Variants of a minibinder against a Bacteroidales diguanylate cyclase

The target was a diguanylate cyclase from Bacteroidales.

Target sequence: MTEDEELKARIEAAKKDLSFFSLYWDDIQNTDWISDEELEEGINDCLDDLNDAQDKLNENGSPP

Starting binder sequence: VPPLTKAEAATRVQELVEIAVKVKDKKEFERFRRRVRAVVQSLSNSNVEKLIEAGEEVAAEKGKTEEGKIAKELTFYLITEFTKKKKAAAA

Predicted complex (target, then binder):
Amino acid sequence: MTEDEELKARIEAAKKDLSFFSLYWDDIQNTDWISDEELEEGINDCLDDLNDAQDKLNENGSPP
Amino acid sequence: VPPLTKAEAATRVQELVEIAVKVKDKKEFERFRRRVRAVVQSLSNSNVEKLIEAGEEVAAEKGKTEEGKIAKELTFYLITEFTKKKKAAAA
């Protein structure tokens, strides 16, 4: 797998995770599994990973 | 740690959901949750990815049942713990 293919896979994985958060947001509110702080951290980490992978892909000249 | 097949990952997620449904004591639940975190820490990244995929599938399959809600919560927890693990490893 090339670097660009790995970056695109990271982007797709991050998008899938964020879609899961969005789709089930109401279902996971007030859960004992994750505090509000842990929830925000997880979302921000996914966004950071997505942006990081997109930035690297753009540096390689690949289309968005 | 042996590679997980898709079927084995689904079995493991279903087992975790069934345990979580039966846990009613808050202290017992906290210990269970920490054991799930330990699983994320000990498994290979590929195996954790398979567990997350299986969790998403179980969540969709079970829908608005109690098992479905727990599958969504479990999967969400797996994703957040895995993201923290990957970030720590990259540091």
């Amino acid at each position: 797998m090339t670097e660009d293919e790995e970056l695109k896979a990271r982007i797709e994985a991050a998008k899938k995770d964020l879609s899961f958060f969005s789709l089930y947001w109401d279902d996971i509110q007030n859960t004992d599994w994750i505090s509000d702080e842990e929830l925000e951290e997880g979302i921000n980490d996914c966004l950071d990973d997505l942006n990081d992978a997109q930035d690297k892909l753009n540096e390689n000249g690949s289309p968005p | 740690v042996p590679p997980l097949t898709k079927a084995e990952a689904a079995t493991r997620v279903q087992e975790l959901v069934e345990i979580a449904v039966k846990v009613k004591d808050k202290k017992e639940f906290e210990r269970f949750r920490r054991r799930v975190r330990a699983v994320v820490q000990s498994l290979s990244n590929s195996n954790v990815e398979k567990l997350i995929e299986a969790g998403e599938e179980v969540a969709a399959e079970k829908g608005k049942t109690e098992e479905g809600k727990i599958a969504k919560e479990l999967t969400f927890y797996l994703i957040t713990e895995f993201t923290k693990k990957k970030k720590a490893a990259a540091a």

Every structure here was predicted, and every outcome was inferred from those predictions rather than measured.

The first variant, Ala59Asp + Lys87Arg, ranked worse than the starting design, which remained the baseline. Ala59, on binder helix 3, had rested against target Phe20, while Lys87 on helix 4 had formed a salt bridge with target Asp45. The variant could not be placed reliably on the target. A carboxylate beside an aromatic ring seemed more suspect than one base replacing another, but the swaps were not separated.

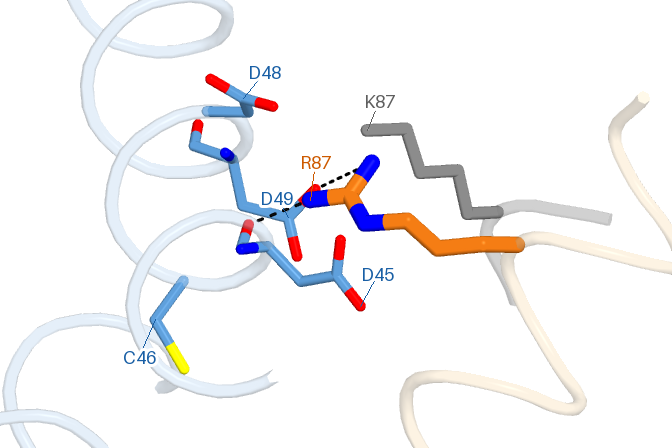
Lys87Arg near target Asp45, Asp48 and Asp49, with the old side chain in gray, the new one in orange and target residues in blue. Throughout, dashed lines are the polar contacts of just the one model drawn; the description keeps to bonds found in a majority of the models.

Phe76Ile, on binder helix 4, ranked about level with the baseline and was not kept. The phenylalanine had lain among target Phe20, Phe21, Ile28 and Leu39, and isoleucine reached all but Leu39. This hydrophobic patch apparently accepted a smaller aliphatic side chain in place of the ring.

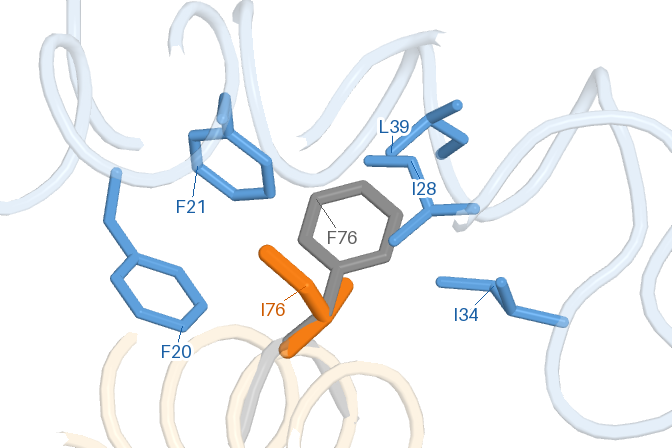
Phe76Ile among target Phe20, Phe21, Ile28 and Leu39.

Ile79Arg, a turn further along, was predicted to impair binding. Binder Ile79 had packed against target Asp17, Phe20 and Phe21, and with arginine there was no dependable model of the complex. The nearby aspartate might have suited a base, but the nonpolar contact with the rings probably mattered more.

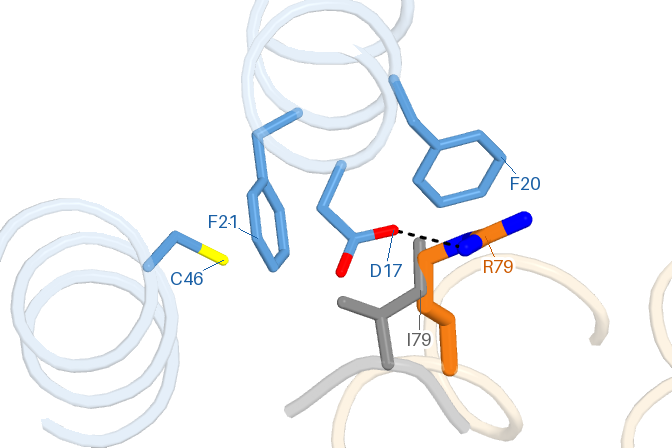
Ile79Arg beside target Asp17, Phe20 and Phe21.

Phe76Tyr + Tyr77Ala was computed to be unfavorable. On binder helix 4, Phe76 had occupied the hydrophobic patch and Tyr77 had leaned on the target loop residues Trp33 and Ile34. The variant's binding mode was uncertain. Burying a hydroxyl at 76 or trimming away the ring at 77 could each have been responsible.

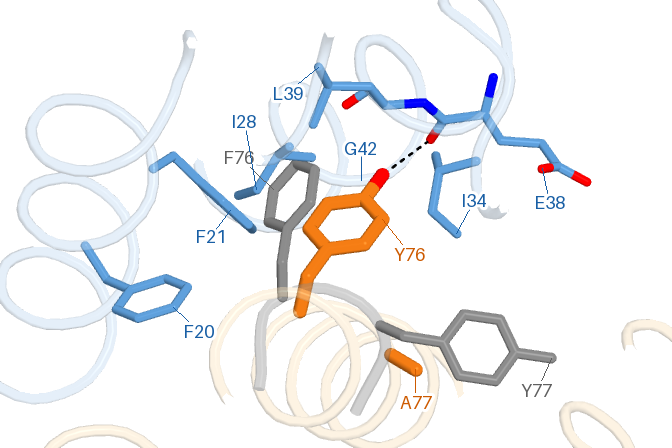
Phe76Tyr + Tyr77Ala with target Phe20, Phe21, Ile28, Ile34 and Leu39.

Lys72Glu ranked far worse. The lysine, also on binder helix 4, had run alongside target Tyr24 and made a salt bridge with target Asp27. No convincing complex emerged for the glutamate. Reversing the charge presumably turned an attraction into a repulsion, on a target already rich in acids.

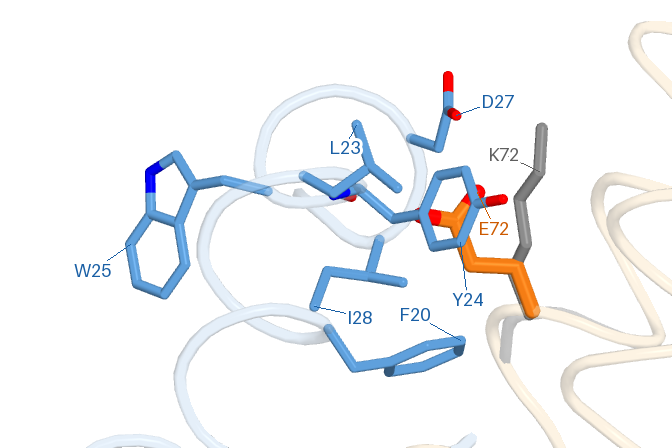
Lys72Glu laid onto the earlier design's pose, near target Tyr24, Asp27 and Ile28.

Glu56Arg, on binder helix 3, was predicted to improve binding greatly and became the baseline. The glutamate had paired with target Lys16 but sat close to target Asp17. Arginine inverted that arrangement, bridging to Asp17 and accepting a like charge at Lys16, while still packing against target Lys16 and Phe20. The aspartate therefore seemed the more important charge to satisfy. Contacts also shifted at the target loop, where the backbone of Trp33 lost a hydrogen bond to binder Arg33 and gained one to binder Tyr77.

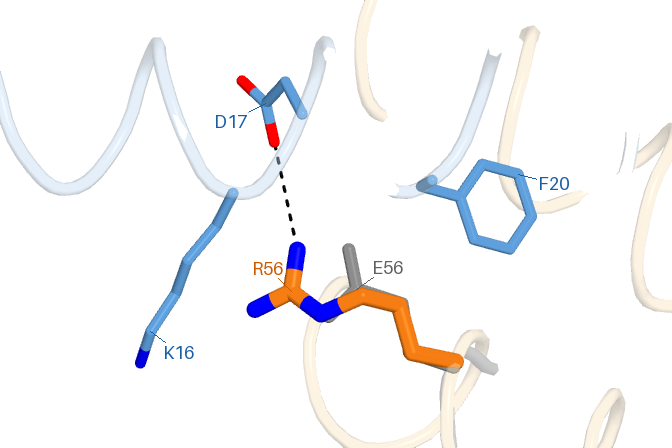
Glu56Arg with target Lys16, Asp17 and Phe20.

Glu73Ile + Thr83Arg ranked better, and both helix 4 swaps were carried forward. Binder Ile73 gave up the glutamate's hydrogen bond to target Thr31 but stayed against Thr31, Trp33 and Ile34. Where binder Thr83 had only touched target Asp45, arginine formed salt bridges with target Asp17, Asp45 and Asp49 and lay against Cys46. Elsewhere, binder Glu53 paired with target Lys16, and binder Lys86 lost its bridge to target Asp49. A long cation reaching into an acidic cluster was a plausible source of the gain, though neither swap was made alone.

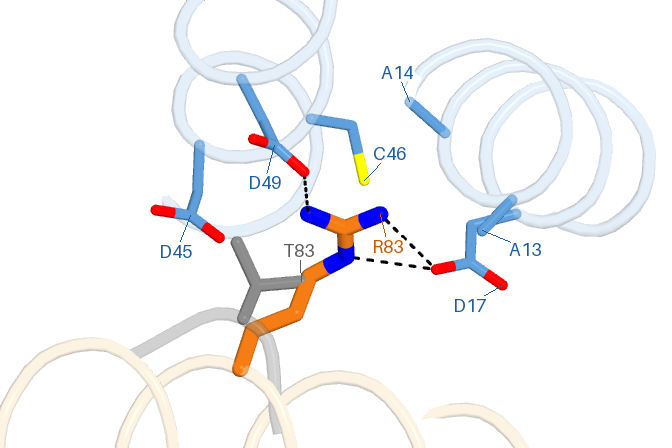
Thr83Arg among target Asp17, Asp45, Cys46 and Asp49.

Ile70Phe + Ile79Glu was expected to hurt badly. Binder Ile70, on helix 4, had made no consistent contact, whereas Ile79 had rested on target Asp17 and Phe21. The prediction did not settle on a reliable complex. Glutamate at 79 would have put an acid next to both an acid and an aromatic ring, although the added bulk at 70 may have contributed.

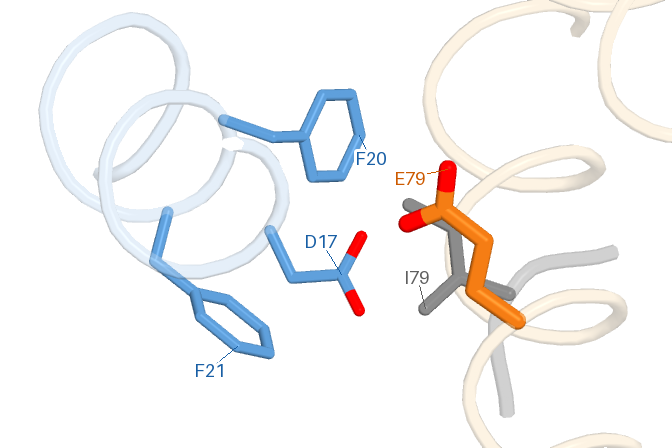
Ile79Glu beside target Asp17, Phe20 and Phe21.

Ala60Ile + Ile79Lys was computed to be strongly unfavorable. On binder helix 3, isoleucine turned a glancing contact with target Tyr24 into fuller packing. Binder Lys79 formed a salt bridge with target Asp17 but no longer touched Phe21, and the bridge from binder Glu53 to target Lys16 disappeared. The cause was not isolated, but the result fitted the other charged swaps at 79 in suggesting a need for a nonpolar side chain.

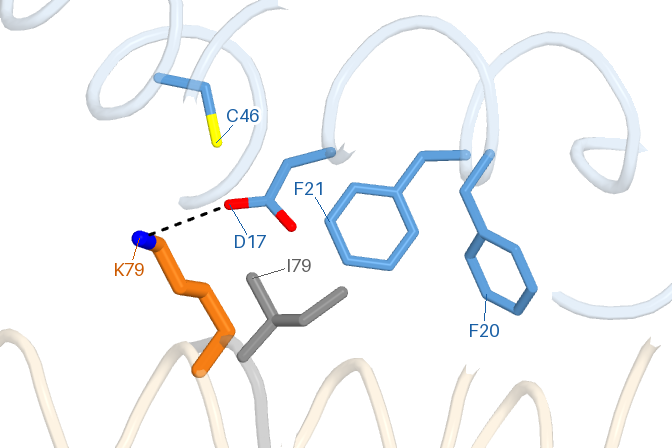
Ile79Lys with target Asp17, Phe20, Phe21 and Cys46.

Ala20Ile + Ala60Ser ranked worse than the baseline. Ala20, on binder helix 1, had touched target Trp33, and the larger isoleucine failed to hold that contact. Binder Ser60 only grazed target Tyr24, as the alanine had. A branched side chain may have fitted poorly at 20, but a cost from serine, a weaker helix former, could not be excluded.

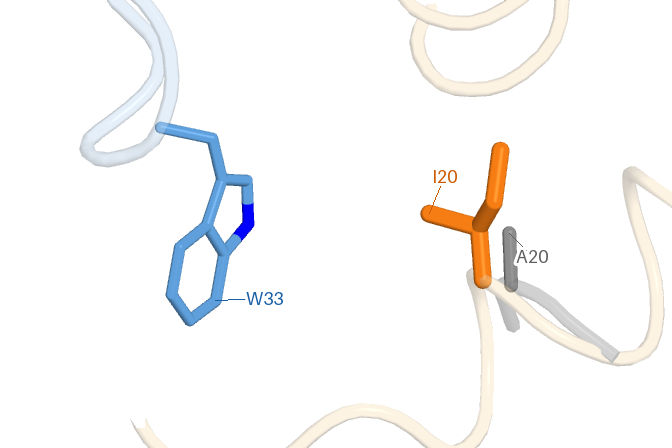
Ala20Ile near target Trp33.

With Thr75Phe, on binder helix 4, predicted binding was severely impaired. Both the old and the new side chain lay against target Phe20, so the contacts did not explain the drop. There may simply have been too little room for a ring.

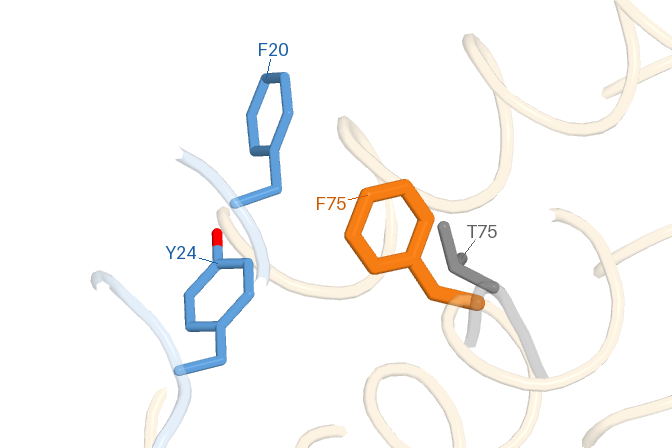
Thr75Phe beside target Phe20 and Tyr24.

Val23Gln + Arg56Tyr was expected to hurt. Val23, in a binder loop, had packed against target Trp33, and glutamine did not maintain that contact. Binder Tyr56 stayed against target Lys16 and Phe20 but offered Asp17 a hydrogen bond in place of a salt bridge. Binder Arg83 also lost its bridge to target Asp45. Weaker charge pairing and less cover for the tryptophan were both possible causes.

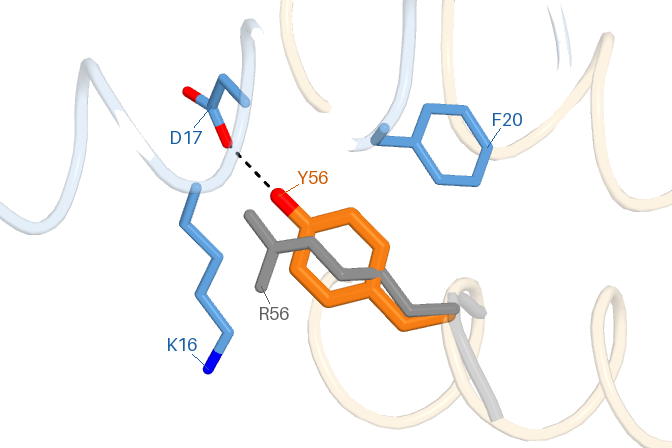
Arg56Tyr with target Lys16, Asp17 and Phe20.

Arg83Lys ranked worse. Lysine at this helix 4 position preserved the salt bridges to target Asp17 and Asp49 but only packed against Asp45. Since the charge was unchanged, the difference probably lay in arginine's broad guanidinium group, which can engage surrounding carboxylates more readily than a compact amine.

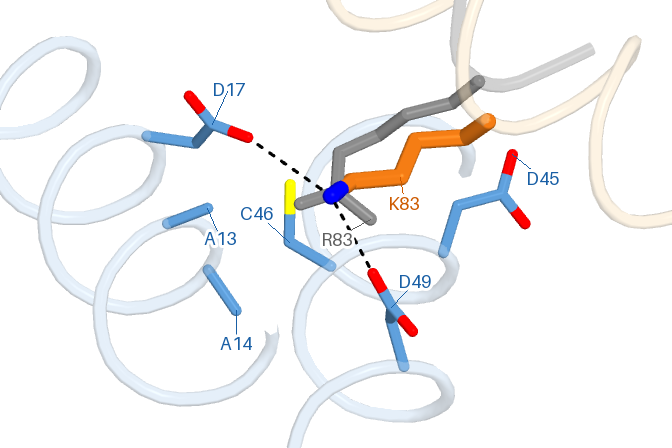
Arg83Lys among target Asp17, Asp45, Cys46 and Asp49.

Ala20Met + Val23Leu was computed to be roughly neutral and was left behind. Both binder positions, on helix 1 and in the following loop, remained in contact with target Trp33. This edge of the interface seemed to tolerate these larger nonpolar side chains without rewarding them.

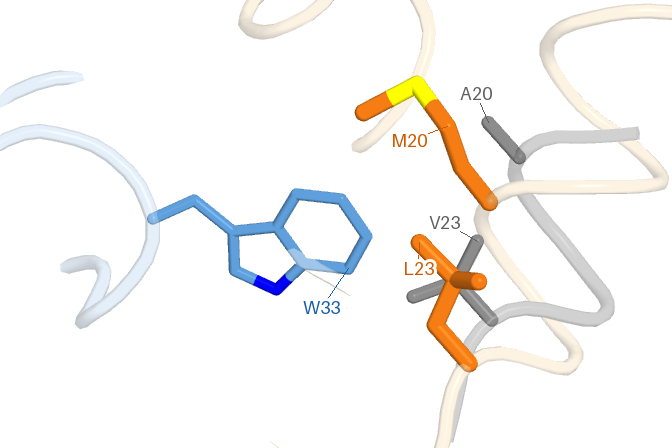
Ala20Met + Val23Leu around target Trp33.

Asn47Asp + Ile73Val made little difference to the ranking, so the baseline stood. Position 47, on binder helix 3, had no lasting contact with the target in either form. Binder Val73 still reached target Thr31 and Ile34 but not Trp33. New contacts from binder Lys64 to target Asp27 and from binder Lys72 to target Ile28 may have offset that loss.

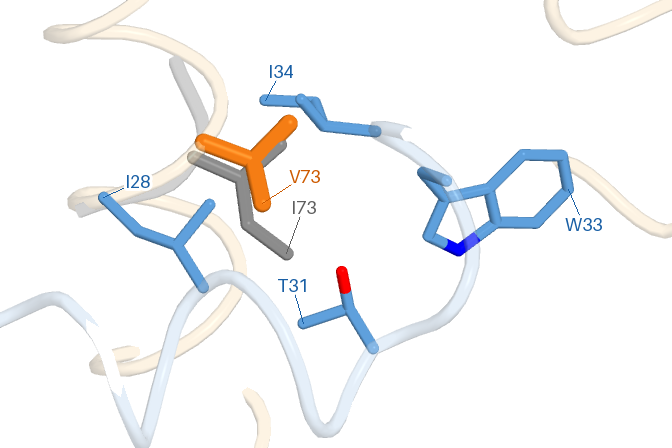
Ile73Val with target Thr31, Trp33 and Ile34.

Lys69Asp + Tyr77Leu was expected to help, and the pair joined the baseline. The local contacts on binder helix 4 did not explain why. Lys69 had touched target Asp27, and aspartate put a like charge beside it. Leu77 gave up the tyrosine's hydrogen bond to the backbone of target Trp33 and only brushed Ile34 and Glu38. However, binder Phe29, Lys72 and Phe76 gained packing against target Ile34, Ile28 and Glu38, respectively, so the binder may have settled into a better overall fit.

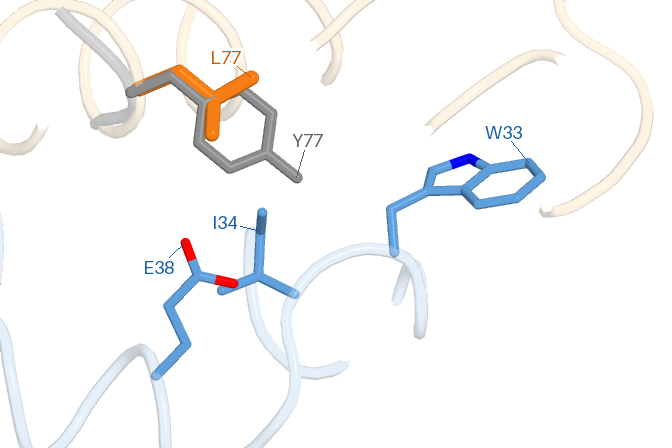
Tyr77Leu near target Trp33, Ile34 and Glu38.

Arg83Glu was predicted to impair binding. In this baseline, binder Arg83 had bridged to target Asp17 and Asp49, and glutamate put a negative charge next to both. Binder Lys86 and Lys87 picked up salt bridges to target Asp49 and Asp48, respectively, but apparently could not make up for the repulsion.

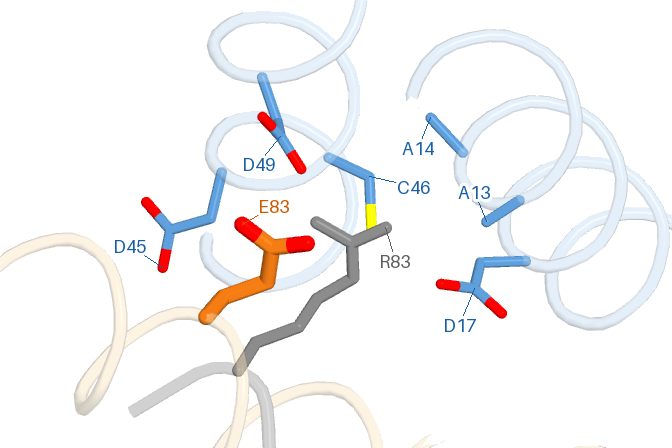
Arg83Glu among target Asp17, Asp45, Cys46 and Asp49.

Lys26Trp, on binder helix 2, ranked about the same and was not adopted. The lysine had scarcely reached target Trp33, whereas tryptophan packed against target Asp32 and Trp33. Once again, extra bulk against this loop brought no clear predicted benefit.

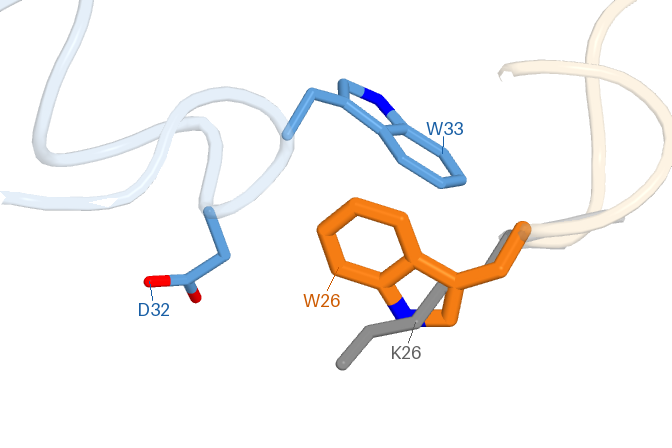
Lys26Trp beside target Asp32 and Trp33.

Phe76Lys was computed to be highly unfavorable. By now the ring on binder helix 4 lay among target Phe21, Ile34, Glu38 and Leu39, and with lysine no trustworthy placement of the binder was found. Burying a charge in this largely hydrophobic patch probably cost more than Glu38 could repay.

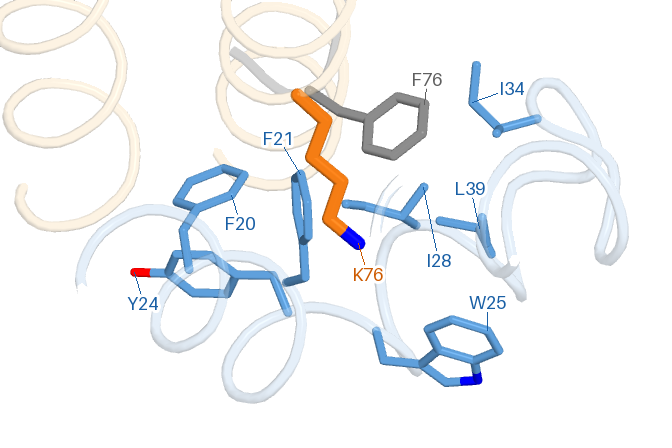
Phe76Lys laid onto the earlier design's pose, among target Phe20, Phe21, Ile28, Ile34 and Leu39.

The best design overall carried Glu56Arg + Lys69Asp + Glu73Ile + Tyr77Leu + Thr83Arg. It ranked far better than the start, and its interface was predicted with confidence.

Final binder sequence: VPPLTKAEAATRVQELVEIAVKVKDKKEFERFRRRVRAVVQSLSNSNVEKLIEAGREVAAEKGKTEEGDIAKILTFLLITEFRKKKKAAAA

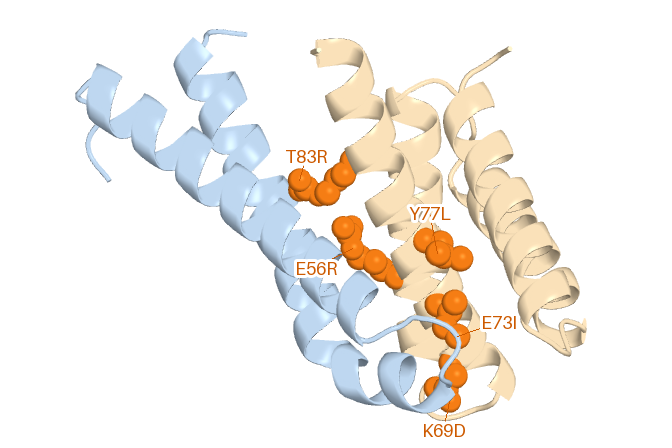
The whole final complex, with the target in pale blue, the binder in pale orange and the side chains that differ from the start as orange spheres.

The predictions favored a binder whose helix 4, supported by helix 3, presented a nonpolar center flanked by positive charges. In the center, they preferred phenylalanine or isoleucine at binder position 76, isoleucine at 79 against target Phe20 and Phe21, and the small threonine at 75. Around these, they favored binder Arg56 facing target Asp17, binder Lys72 facing target Asp27, and binder Arg83, in preference to lysine, between target Asp17 and Asp49. Modest nonpolar side chains at binder positions 23 and 73 sufficed near the target's Trp33 loop. Binder Asp69 and Leu77 were supported only as a pair, which showed that an added acid could be acceptable in the right context. What the predictions disfavored most clearly was charge in the nonpolar center at 76 or 79, an acid at 56, 72 or 83, and a bulky ring at 75.